# Shaping a minibinder for an actinomycete carrier domain

The target is a carrier domain-containing protein from Actinomycetes, and the sequence here may be just one domain of it.

Target sequence: MTELDDTASVVLNTLSEVLGKPIGELRAREALATHGWDSLSSLEALSRLESRLAVTLDLRAYHAAHTVTALIDLVAAAATSNAGAGRRG

Starting binder, 67 residues: SPPAAGMTRAEVEQFVADSEDYLERNPGHPYLDDLRDLLKKTAEAVKRGAPAKEIEKSVRMVDALLN

A model of the two together, with the target as the first chain:
């Protein structure tokens, strides 16, 4: 399955749109602050990510995410939980 | 306080006031600076009559960091 690839692509495309940076730059410089990440851009990205992936992100964890990889990991974990990844409850 | 879509202007103003009061009594809050920035931006957006969508985003983040 390519679900993880799809999730990472959605995150990178969303960050690229919101920050105005090509994906290559986002991967080369993991620290979001180097790309102009601030309260307004993070809120815009949050709105797009939750809509596009049909997830509800943990907002404290989202706020604490300061790198591209941290965002990808957070969103991937949320998408996996939403998909009901084989849990017996 | 439930931060729901469709809050009225008065509800947003009360939420901001309550949040600011809470932070004044809790100066060691781990997100103090971020919350004050977000609350200031939320209050300014309300005064401008900004779209509900803009205000709602800020309110959601404030609520999450407070709780």
């Amino acid at each position: 399955m390519t679900e993880l690839d799809d999730t990472a692509s959605v995150v990178l495309n969303t960050l690229s749109e919101v920050l105005g940076k090509p994906i290559g730059e986002l991967r080369a410089r993991e620290a979001l602050a180097t790309h102009g990440w601030d309260s307004l851009s993070s809120l815009e990205a949050l709105s797009r990510l939750e809509s596009r992936l049909a997830v509800t992100l943990d907002l404290r964890a989202y706020h604490a995410a300061h790198t591209v990889t941290a965002l990808i990991d957070l969103v991937a974990a949320a998408a996996t939980s939403n998909a009901g990844a084989g849990r017996r409850g | 306080s439930p931060p729901a879509a469709g809050m009225t202007r008065a509800e947003v103003e009360q939420f901001v006031a309550d949040s600011e009061d809470y932070l004044e009594r809790n100066p060691g809050h781990p997100y103090l600076d971020d919350l004050r920035d977000l609350l200031k931006k939320t209050a300014e957006a309300v005064k401008r009559g900004a779209p509900a969508k803009e205000i709602e985003k800020s309110v959601r983040m404030v609520d999450a960091l407070l709780n």

The site is mostly helical. There the target mixes hydrophobic Leu40, Leu43, Leu46 and Leu59 with small, polar Ser39 and Ser47, charged Glu44, Glu50 and Arg60, and the rings of Tyr62 and His63. All structures and binding changes here are computed, not measured.

## 1. L65T

Is L65T predicted to improve on the starting design? No, it is a step backward. This mutation puts a smaller, more polar side chain in the binder's third helix. Neither version docks in a reliable position, so contacts cannot explain the loss.

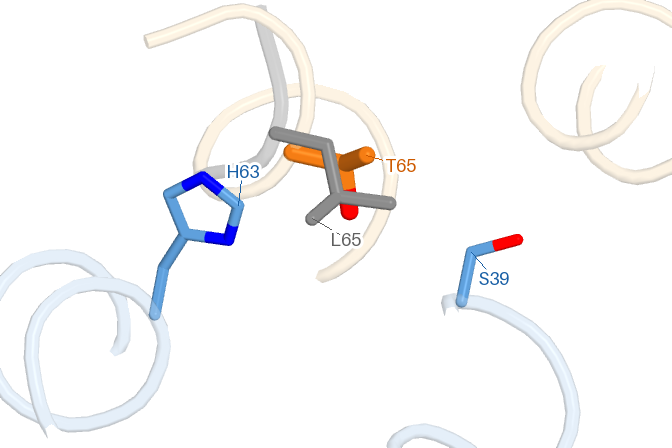
L65T near target Ser39 and His63, with the old binder overlaid on the new pose, the old side chain gray, the new one orange and target residues blue. In every panel, a dashed line is a polar contact in that particular model; the text follows the consensus of the predictions, so the two can differ.

## 2. K57Q

Is the K57Q variant expected to bind worse? No, far better, and it becomes the best design so far. The binder now takes a definite position, with Gln57 of helix 3 against target Ser47. A shorter, uncharged side chain may be easier to bury beside the target's leucines.

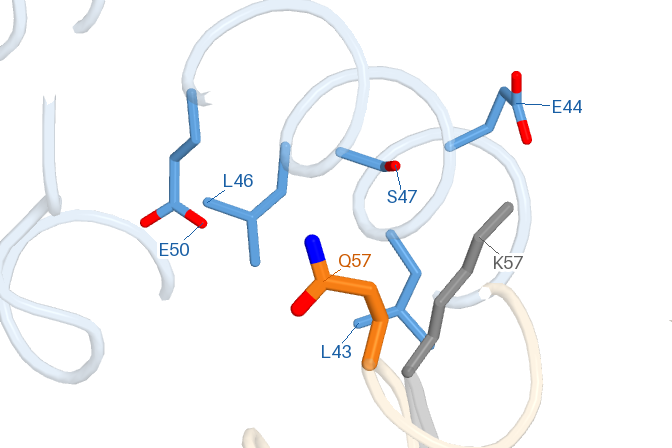
K57Q with target Leu43, Leu46, Ser47 and Glu50.

## 3. P2N, L38F, Q57L

What do P2N, L38F and Q57L do to predicted binding? They impair it. Binder loop position 2 stays off the target. Phe38 in helix 2 adds target Leu43 to its Ser39 contact, and Leu57 reaches target Leu43 and Leu46 as well as Ser47. The extra packing does not explain the loss, and no single mutation can be blamed.

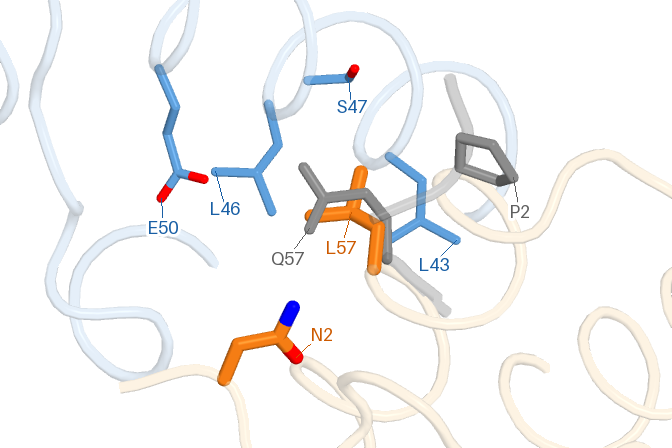
Q57L and P2N with target Leu43, Leu46 and Ser47.

## 4. L38G, Q57F, R60L

Are L38G, Q57F and R60L a predicted improvement on the best design so far? No, a large step backward. The binder no longer docks convincingly. Its Arg60 had formed a salt bridge with target Glu50, which leucine cannot do. Glycine may also loosen helix 2, and phenylalanine may crowd target Ser47.

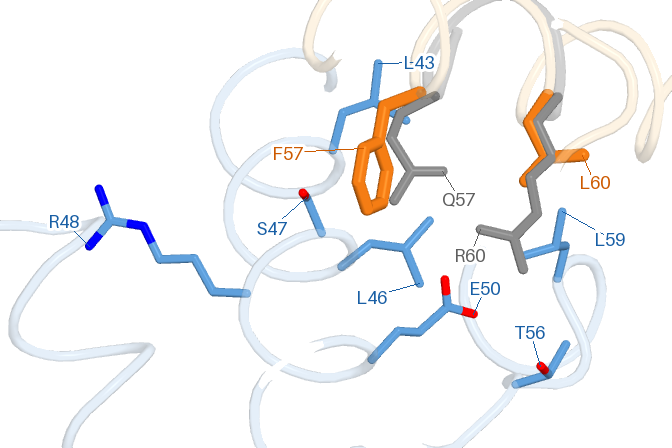
Q57F and R60L, overlaid on the earlier pose, with target Ser47, Glu50 and Leu59.

## 5. K53E

Should we expect K53E to bind worse? Yes, the prediction is worse. Lysine and glutamate at this helix 3 position both hydrogen-bond to target Ser47. The cause may instead be charge, since the site already carries acidic Glu44 and Glu50.

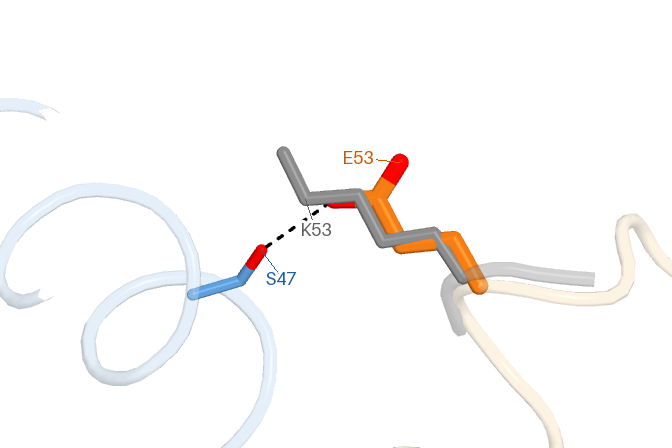
K53E with target Ser47.

## 6. M61L

How does M61L affect modelled binding? It impairs it severely. Met61 in helix 3 rests on target Leu43 and Leu59, whereas the leucine variant finds no dependable placement. Both side chains are hydrophobic, so shape probably matters: flexible methionine may fit where branched leucine cannot.

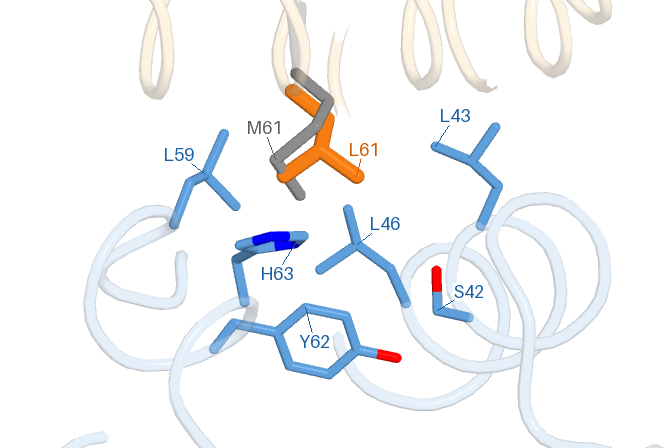
M61L with target Leu43, Leu59 and Tyr62.

## 7. L38F, K41L, E54F

Do L38F, K41L and E54F improve the prediction? Yes, and all three are carried forward. On helix 2, Phe38 extends from target Ser39 to Leu43 and His63, while Leu41 keeps target Leu40 and adds Ser39. On helix 3, Phe54 covers target Leu40 and Leu43, where glutamate made no lasting contact.

Binder Gln57 also gains a hydrogen bond to target Glu50, though binder Asp37 loses one to Ser39. Burying the target's leucines plausibly drives the gain, but the credit belongs to the group.

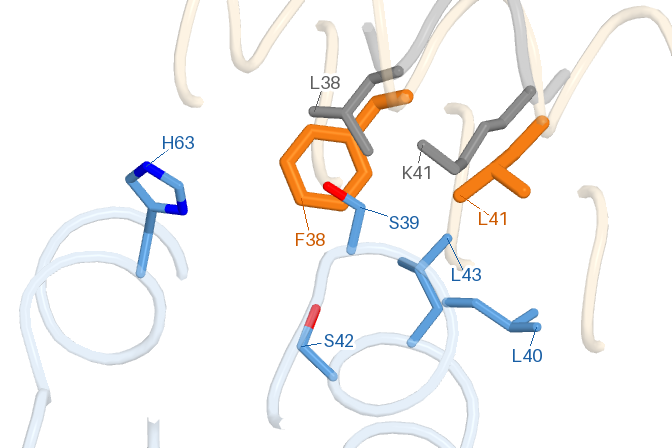
L38F and K41L with target Ser39, Leu40, Leu43 and His63.

## 8. D34L, L41F, Q57F

Is the variant with D34L, L41F and Q57F predicted to bind worse? Yes, far worse. Its placement becomes uncertain. Leu34 in helix 2 cannot keep aspartate's hydrogen bond to target His63, nor Phe57 glutamine's to target Glu50, and Phe41 adds bulk where leucine met target Ser39 and Leu40. Any of these could contribute.

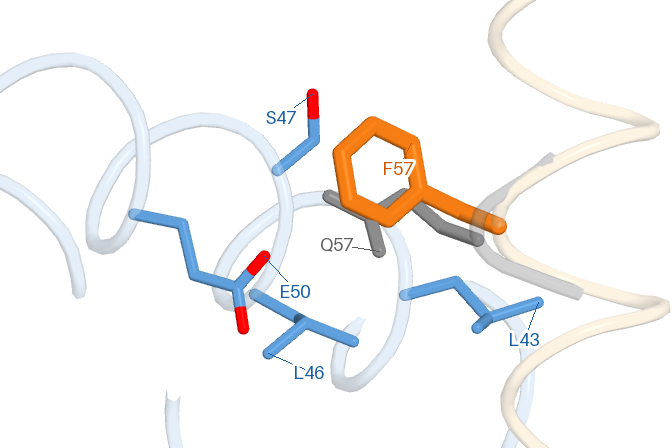
Q57F with target Leu46, Ser47 and Glu50.

## 9. Y31Q, F38E, A64S

What happens to computed binding with Y31Q, F38E and A64S? It weakens greatly. In a binder loop, Gln31 only grazes target His63, on which tyrosine rested. Glu38 hydrogen-bonds to target Ser39 but gives up Leu43 and His63, while Ser64 keeps alanine's contacts. Binder Gln57 also loses its partners. Trading aromatic packing for polar groups is a likely cost.

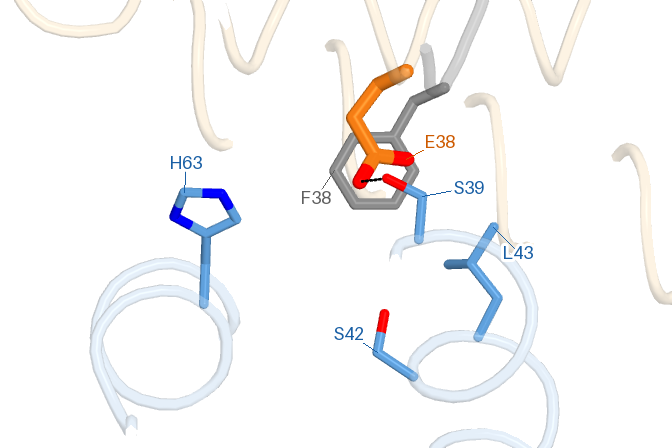
F38E with target Ser39, Leu43 and His63.

## 10. F54M, S58D, M61Y

Are F54M, S58D and M61Y expected to beat the best design so far? No, they fall far behind. Along helix 3, Met54 lets go of target Leu40 and Leu43, and Asp58 scarcely reaches Leu43, where serine sat. Tyr61 gains target Leu59 and a hydrogen bond to His63. Uncovering the leucines and placing a charge beside them may outweigh those gains.

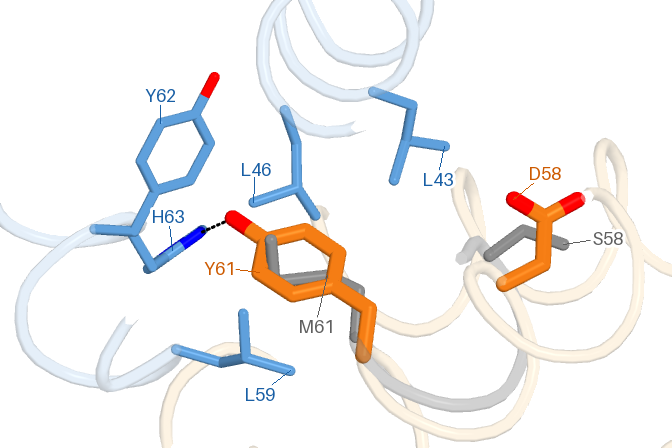
M61Y and S58D with target Leu43, Leu59, Tyr62 and His63.

## 11. Y31Q, R60E, L65H

Do Y31Q, R60E and L65H worsen predicted binding? Yes, by a wide margin. Binder Glu60 loses arginine's salt bridge to target Glu50 and its contact with Leu59. The binder shifts: Gln31 moves from target His63 to Leu59, and His65 leaves His63 to hydrogen-bond with Glu50. Repulsion between the glutamates may contribute, though this step does not isolate it.

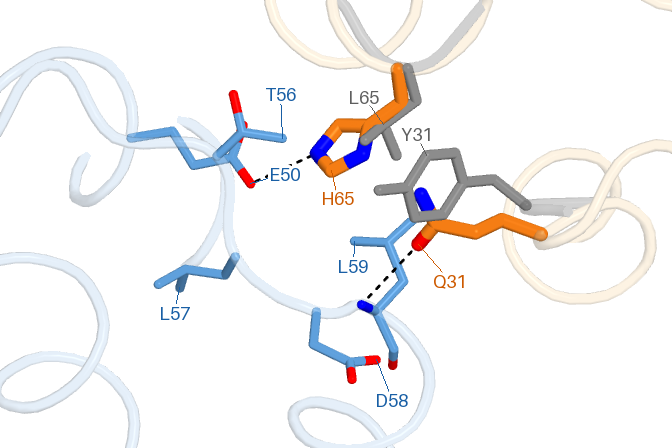
L65H and Y31Q, with the old binder overlaid on the new pose, beside target Glu50, Thr56 and Leu59.

## 12. Q57V

What does Q57V do to predicted binding? It enhances it, giving a new best design so far. Valine stays against target Leu46 and Ser47 but forfeits the hydrogen bond to Glu50. Binder Lys53 now forms a salt bridge with that glutamate, and binder Leu41 reaches target Leu43. A compact side chain may let the surfaces settle closer, consistent with the poorer variants carrying lysine, leucine or phenylalanine here.

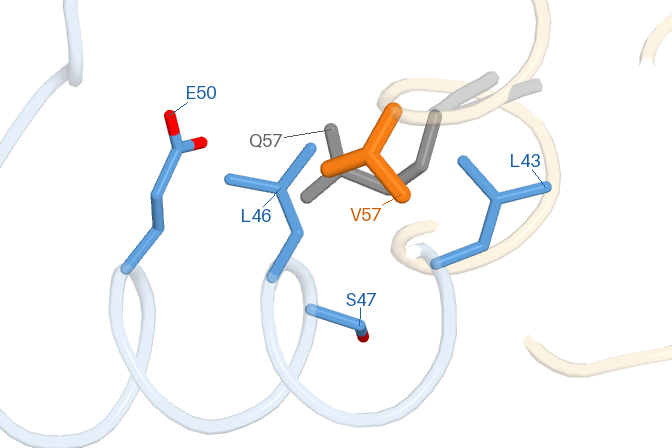
Q57V with target Leu43, Leu46, Ser47 and Glu50.

## 13. Y31H

Is Y31H a predicted improvement? No, it is roughly equal, so tyrosine stays. Either ring lies against target His63, which suggests that both can serve in this loop. Added packing by binder Asp37 and Met61 brings no clear benefit.

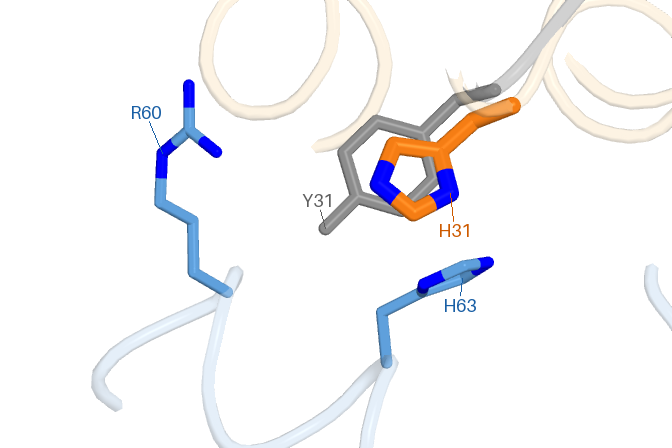
Y31H with target Arg60 and His63.

## 14. S58L

Is S58L expected to bind worse? Yes, much worse. Both side chains touch target Leu43, but with leucine, binder Leu41 loses Leu43, and binder Lys53 loses target Ser47 and the Glu50 salt bridge. The larger residue probably props the surfaces apart.

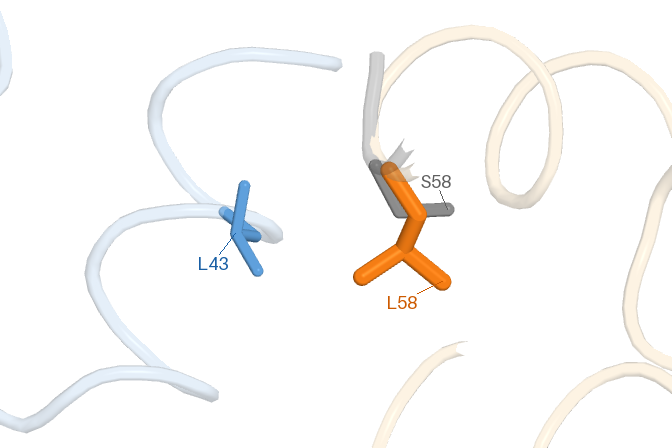
S58L with target Leu43.

## 15. A64V

How does A64V change modelled binding? It leaves it about the same, and alanine stays. Near the end of helix 3, valine leans on target Leu59 and Arg60, but the backbone hydrogen bonds linking binder positions 64 and 67 to that arginine disappear. The gains and losses may cancel.

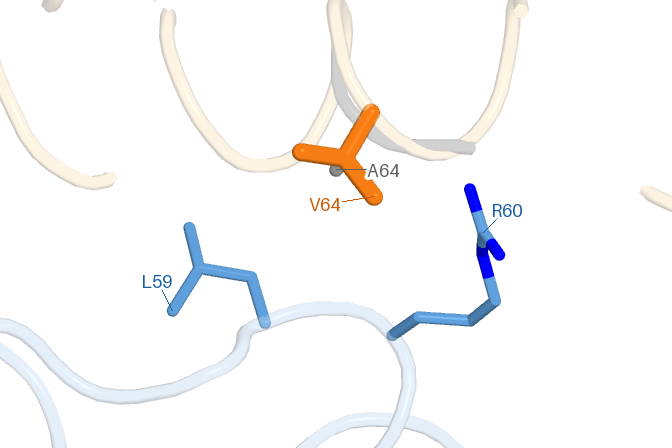
A64V with target Leu59 and Arg60.

## 16. F38M, L41I, N67E

Are F38M, L41I and N67E predicted to improve on the best design so far? No, they come out about level and are not kept. Met38 retains target Leu43 but drops Ser39 and His63, Ile41 keeps leucine's partners, and terminal Glu67 loses the backbone hydrogen bond to target Arg60. Preserved hydrophobic cover on the target's leucines may explain the tolerance.

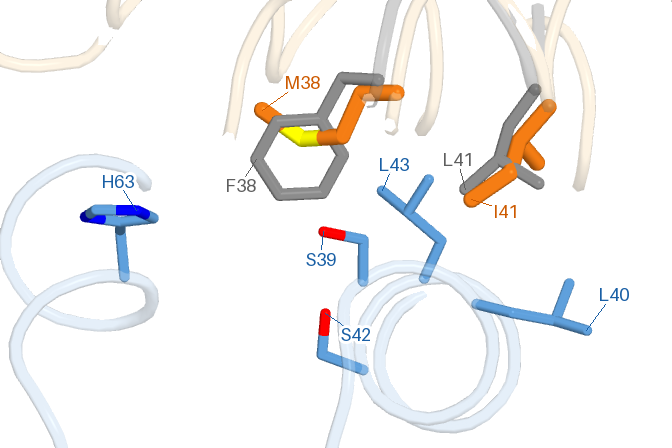
L41I and F38M with target Ser39, Leu40, Leu43 and His63.

## The resulting design

The best design overall comes from step 12. It carries L38F, K41L, E54F and K57V, and is predicted to bind far better than the start, with a confidently modelled interface.

Final sequence: SPPAAGMTRAEVEQFVADSEDYLERNPGHPYLDDLRDFLKLTAEAVKRGAPAKFIEVSVRMVDALLN

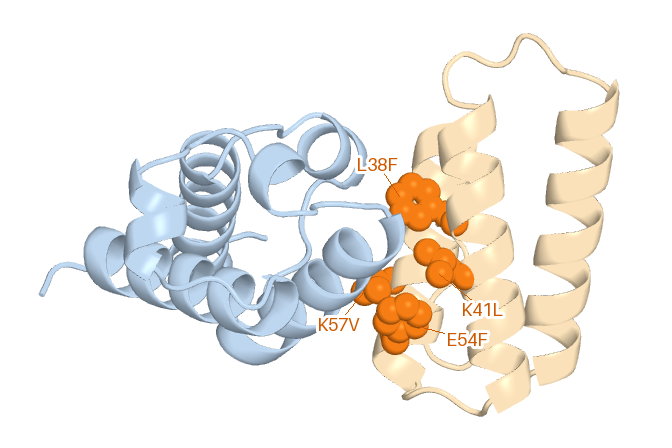
The final complex, with the target pale blue, the binder pale orange and side chains that differ from the start as orange spheres.

## What does this target want from a binder?

The predictions favor hydrophobic side chains at binder positions 38, 41 and 54, together covering target Leu40 and Leu43, and methionine at 61 against target Leu43, Leu59 and Tyr62. Between them they favor compact residues: valine at 57 and serine at 58.

Around this core, the favored design pairs its Lys53 and Arg60 with target Glu50. It meets target His63 with Asp34, Leu65 and a ring at 31, and holds target Arg60 through backbone hydrogen bonds that appear replaceable.

Single mutations argue against lysine at 57, leucine at 58 or 61, and glutamate at 53. Combined mutations argue less directly against phenylalanine at 57, acids at 38 or 58, and removing the binder's Arg60. Throughout, the predictions favor close fit and complementary charge over simply adding contacts.